Designing a minibinder against an enoyl-CoA hydratase

How can one small protein complement a surface that mixes oily helical patches, charged side chains and a strand edge offering backbone hydrogen bonds? That is the problem posed by this site on the (R)-specific enoyl-CoA hydratase from Alphaproteobacteria. All structures here are computed, so every effect on binding is a prediction rather than a measurement.

Target sequence: MSLADVLTRNEFTWTPRQADFDAFARISGDDNPIHVDPAFSARTRFGRTVSHGMLLYARVFGHLEALYPGRKHDLQTLMFPNPSYADEELVLSFAESPDQPGRIMIEIRRSGDGAVTLSGTCDLGEMS

Starting binder, 74 residues: MSEDEAEITIEIDKKTGIATLKIRYSDKTLKVLRALAKALGFPLDEELVPGVPPEEELKEALKPYSKLFKFNDQ

The two are predicted to dock like this:
Amino acid sequence: MSLADVLTRNEFTWTPRQADFDAFARISGDDNPIHVDPAFSARTRFGRTVSHGMLLYARVFGHLEALYPGRKHDLQTLMFPNPSYADEELVLSFAESPDQPGRIMIEIRRSGDGAVTLSGTCDLGEMS
Amino acid sequence: MSEDEAEITIEIDKKTGIATLKIRYSDKTLKVLRALAKALGFPLDEELVPGVPPEEELKEALKPYSKLFKFNDQ
């Protein structure tokens, strides 16, 4: 039944570092101090720097390319319900939708408490 | 009007307050994202990513995404 409906799942771990936040800020131009300035971030409700959501997506994108080479990315949906912190391990999960061919269900959660930091889907196009 | 540009939509779920980004890509945008992932040292199919464009080209191509992070629906 539901267990059989989720037949293919790929999971990866990744521990982002402050250097990753800093590199993304430099390349993307998004240098909002919440991502790159620990003194500023210490004054926020987070208490420390947090990842850009699009840094998380860049990691997801790389995995999608490696898992499904040659496939076009059609529609990507993304939600960022909780923050990701430097030096805290994340688990990335990719599963093919049992209901919609070509749709990949995507989730990133923190290893420490299971909080979801990215949730979304990617509709893959042509299969080569 | 360019049909090659990414289309980005933000939808707010009124029940939860959670924003959903919806992104539709052109082939040019996908090539830039591959280069970005390689520049950050992320996993990729190494046969698909021959090189990394200059940072300024990546920066320019990422501007639509950086604006989304500055959006804050209170």

The binder pairs its second strand with a target strand and rests its helices against the target's helices. Residues belong to the binder unless identified as the target's.

1. Problem: What happens to the starting design with L21->V in the pairing strand and L33->F in the first helix? Solution: The variant ranks far better and becomes the best design so far. V21 keeps the backbone hydrogen bond to target L78 but stops packing against it, while F33 lies against target Y57 and F61, as leucine did. I18, Y25 and K70 gain contacts, suggesting that the binder settles differently, though neither replacement can take sole credit.

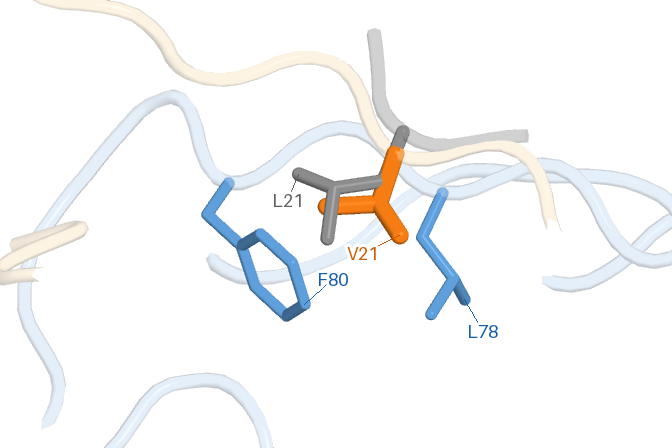
L21->V beside target L78 and F80, with the old side chain gray, the new one orange and target residues blue. Only one of the repeated predictions is pictured each time, with dashes for its possible hydrogen bonds; some don't hold up in repeat predictions, and the text doesn't count them.

2. Problem: How does the reversal V21->L fare alongside R24->K in the same strand and D73->E in the tail? Solution: It ranks worse and is set aside. L21 touches target L78 again, K24 loosens its hold on target L75, and E73 reaches target H35. The contacts just gained by I18, Y25 and K70 vanish, hinting that they depend on valine at 21.

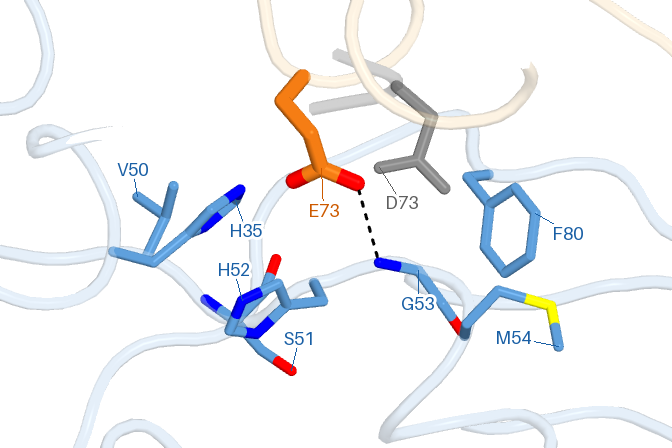
D73->E near target H35, G53 and F80.

3. Problem: What follows from two loop replacements, L44->H and D73->P? Solution: The pair is predicted to be helpful and is carried forward. P73 trades a hydrogen bond to the backbone of target G53 for contact with target F80, a plausible partner for its nonpolar ring. H44, like leucine, only grazes the target. Elsewhere, R34 gains a hydrogen bond to the backbone of target R71.

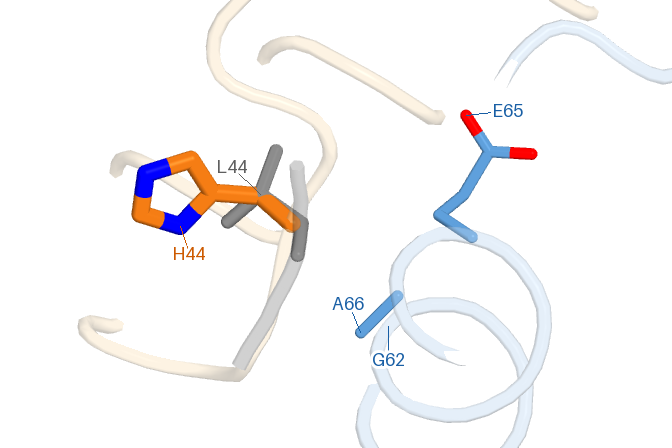
L44->H beside target G62, E65 and A66.

4. Problem: What about T20->F and I23->K in the strand, with L30->N in the first helix? Solution: This variant ranks far worse and is dropped. F20 still meets target M79, but K23 loses packing against target Y57. N30 gives up target F61 and K72 while hydrogen bonding to the backbone of target H73. Polar side chains probably cover this aromatic patch poorly.

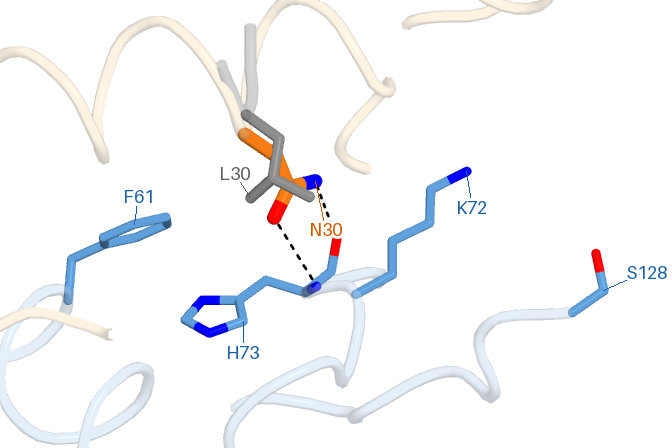
L30->N among target F61, K72, H73 and S128.

5. Problem: How does the design respond to D27->W, T29->F and F33->M, all in the first helix? Solution: It ranks better, giving a new best design so far. W27 exchanges a salt bridge with target K72 for packing against that lysine and target S128. Flexible M33 keeps target Y57 and F61 and also reaches target A58, perhaps fitting more closely than a rigid ring. Position 29 makes no lasting contact before or after.

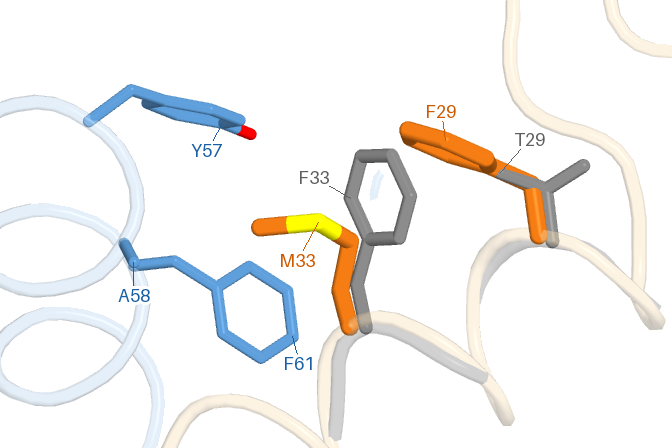
F33->M and T29->F with target Y57, A58 and F61.

6. Problem: What comes of M33->I and R34->K in the first helix, plus E55->Q in the second? Solution: The set is predicted to be harmful and is not kept. I33 retains methionine's partners. K34 preserves the salt bridge to target E65 but loses arginine's hydrogen bonds to target R71 and S128, and neutral Q55 forfeits the salt bridge to target R26. The missing polar links may explain the decline.

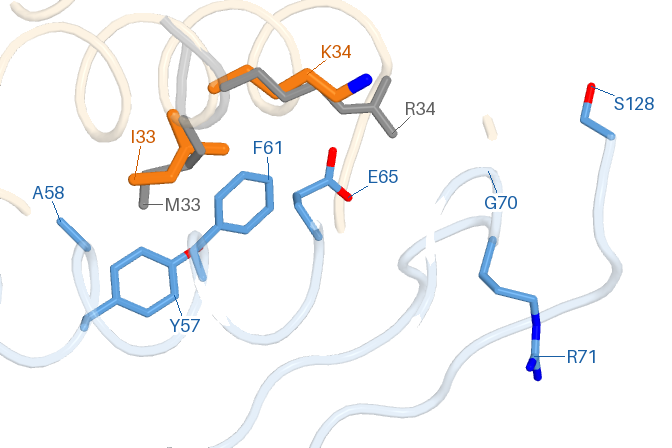
R34->K and M33->I near target Y57, F61, E65 and R71.

7. Problem: Where do R24->N in the strand and K59->Q in the second helix leave the design? Solution: They are predicted to be harmless, ranking about the same, and the best design so far stands. N24 largely lets go of target L75. Q59 stays against target I27 and swaps packing on target R26 for a hydrogen bond to its backbone. Neither positive charge appears essential.

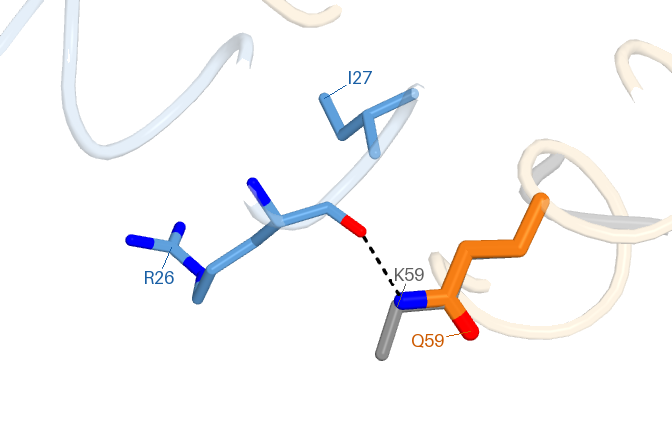
K59->Q beside target R26 and I27.

8. Problem: What is the effect of R34->W together with N72->Y in the tail? Solution: The variant ranks worse, so neither stays. W34 still touches target F61 and E65, but the salt bridge becomes a hydrogen bond and the links to target R71 and S128 disappear. Y72 finds target N32, where asparagine made little contact, apparently without compensating.

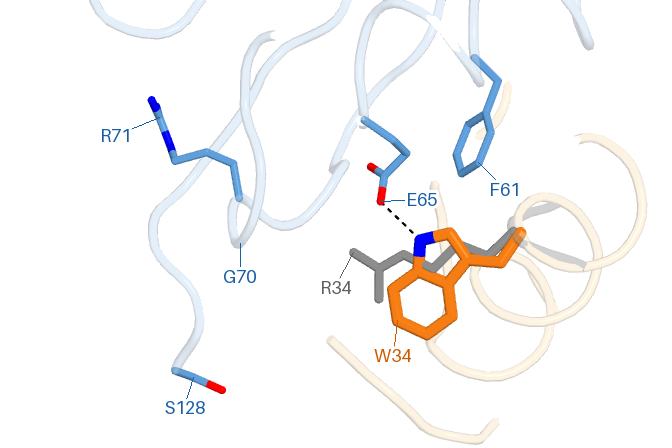
R34->W among target F61, E65, R71 and S128.

9. Problem: How do V21->N and N72->F compare with the best design so far? Solution: They rank worse and are discarded. N21 keeps the backbone bond and presses against target L78, while F72 gains target N82 and P83. Placing an amide against leucine may cost favorable contacts with water, and E55 and K59 also lose their packing on target R26.

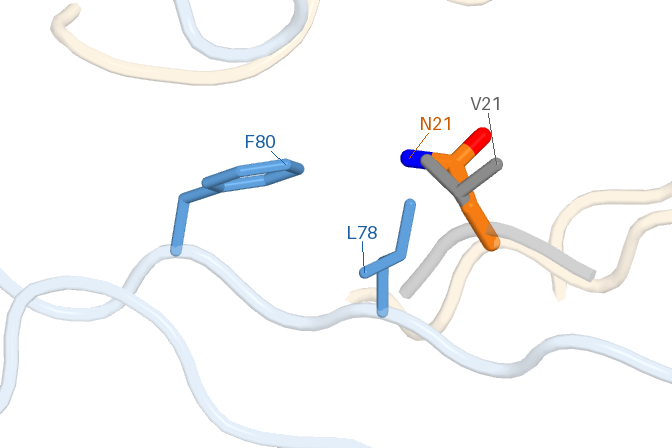
V21->N beside target L78 and F80.

10. Problem: What if I23->S and the first-helix replacement L36->F accompany F42->D in the following loop? Solution: The combination is predicted to be very harmful and is rejected. F42 nestles among target W14, L55, A58 and R59, whereas D42 scarcely reaches that arginine despite its opposite charge. Losing this hydrophobic cover is a likely cause, since S23 keeps its backbone bond and F36 adds packing on target F24 and I27.

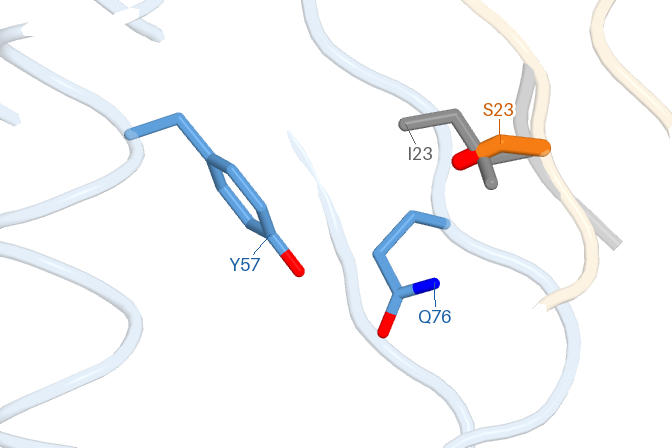
I23->S near target Y57 and Q76.

11. Problem: What do L36->G and E55->R do? Solution: Together they rank worse and are left behind. R55 still touches target R26 and I27, but like charges now face each other where a salt bridge stood. G36 removes only glancing contacts, although glycine may also make the helix less stable.

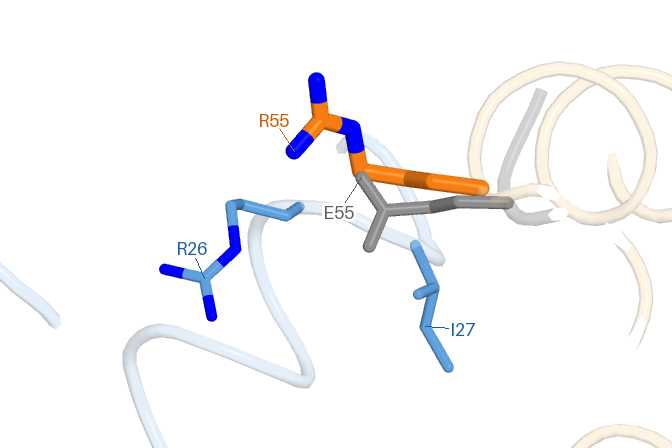
E55->R beside target R26 and I27.

12. Problem: How does a first helix carrying L30->F, M33->G and A37->G perform? Solution: It ranks far worse and is not adopted. F30 keeps leucine's partners, target F61 and H73. However, G33 abandons target Y57 and A58 and hardly meets target F61, while G37 loses alanine's light contacts. The glycines probably both uncover the aromatic patch and loosen the helix.

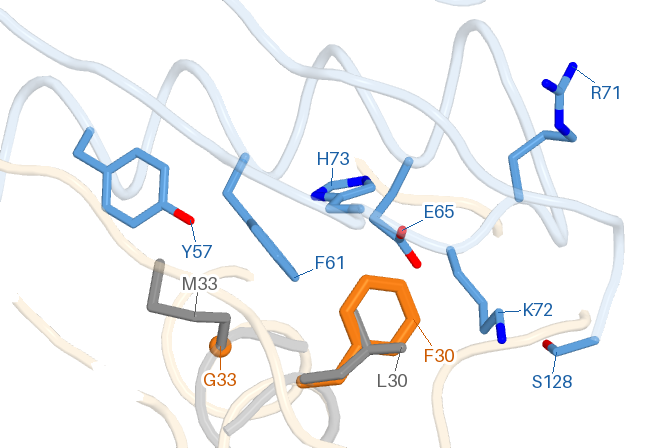
L30->F and M33->G near target Y57, F61 and H73.

13. Problem: What results from F42->I and P73->I? Solution: The pair is predicted to be harmful, and neither is retained. I42 holds target A58 and R59 but loses target W14 and L55, suggesting that reach matters as well as hydrophobicity. I73 gives up proline's packing against target G53 and F80.

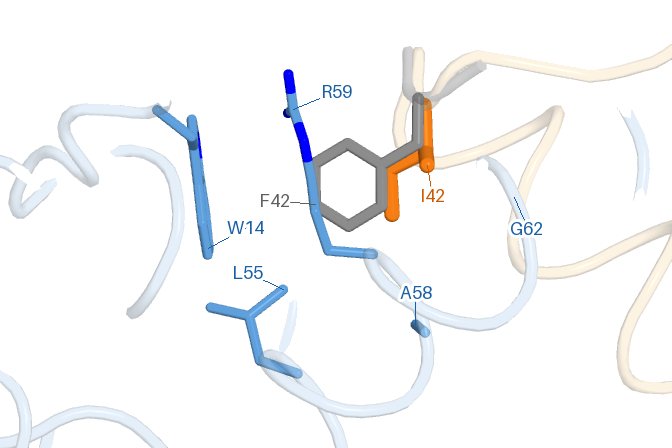
F42->I among target W14, L55, A58 and R59.

14. Problem: Where does a variant with T20->I, I23->W and K59->H land? Solution: It ranks far worse and goes no further. I20 slips off target M79, W23 adds packing against target Y57, Q76 and L78, and H59 leaves target R26 while bonding to the backbone of target I27. The contacts do not readily explain so large a drop, though bulky tryptophan may crowd the paired strands.

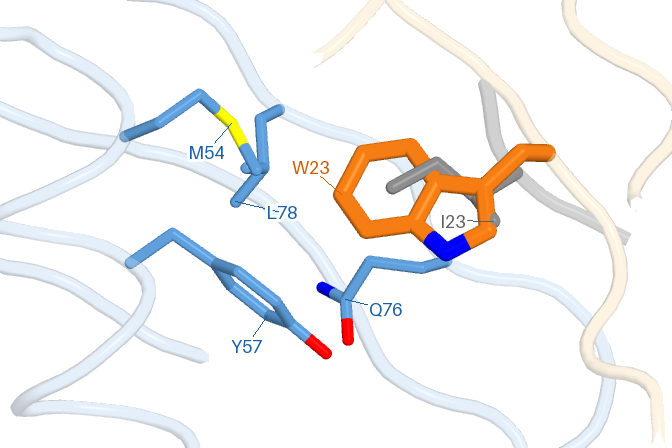
I23->W among target M54, Y57, Q76 and L78.

15. Problem: What happens when R34->K and F42->I are combined? Solution: The variant ranks worse, leaving the best design so far unchanged. Again K34 keeps the salt bridge but misses target R71 and S128, and I42 falls short of target W14 and L55. Preserving charge and oiliness seems insufficient, although the cost cannot be divided between the two.

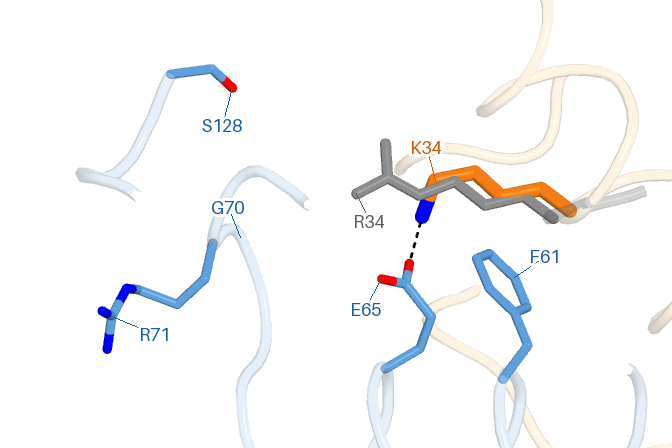
R34->K near target F61, E65, R71 and S128.

16. Problem: How do Y25->Q, in the loop after the strand, and M33->S fare? Solution: They are predicted to be very harmful and are not kept. Q25 still hydrogen bonds to target Y57 but loses tyrosine's packing on target F61 and D74, along with the backbone bond to the latter. S33 gains a hydrogen bond to target Y57 but loses target A58. New polar bonds appear to be a poor substitute for nonpolar cover here.

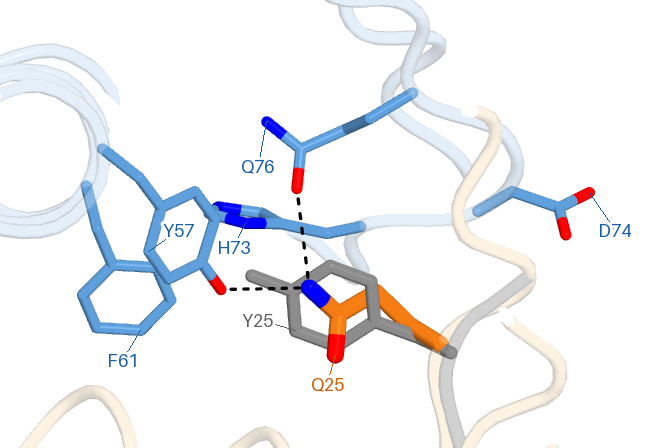
Y25->Q among target Y57, F61, H73, D74 and Q76.

The best design overall is variant 5, which ranks far better than the start and has a confidently predicted interface. It carries V21, W27, F29, M33, H44 and P73.

Final sequence: MSEDEAEITIEIDKKTGIATVKIRYSWKFLKVMRALAKALGFPHDEELVPGVPPEEELKEALKPYSKLFKFNPQ

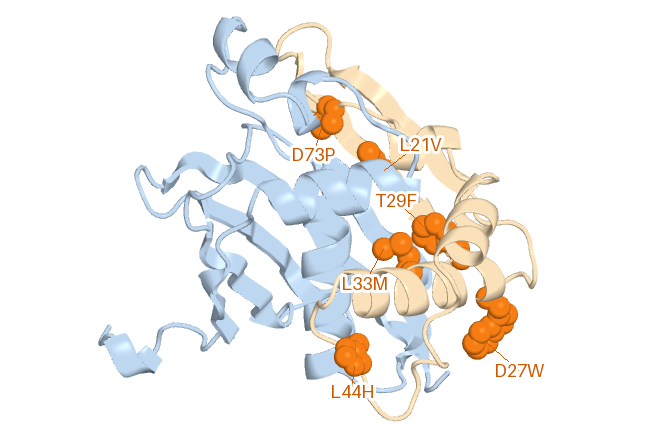
The final complex, with the target pale blue, the binder pale orange and side chains that differ from the start as orange spheres.

What does this target want? Every variant combines replacements, so preferences at single positions are inferences. The predictions favor a strand that pairs with target L78 and Q76 through the branched, nonpolar residues V21 and I23. They favor covering the patch around target Y57 and F61 with aromatic Y25, aliphatic L30 and flexible M33, and reaching target W14 and L55 with the ring of F42. Among charged residues, they favor arginine at 34, which combines a salt bridge to target E65 with further hydrogen bonds, and glutamate at 55 opposite target R26. Proline appears to suit position 73, while 24 and 59 tolerate neutral polar side chains.

The predictions disfavor polar or very bulky residues at 23, polar replacements at 30 or 33, losing the ring at 25 or 42, glycines in the first helix, and a positive charge at 55.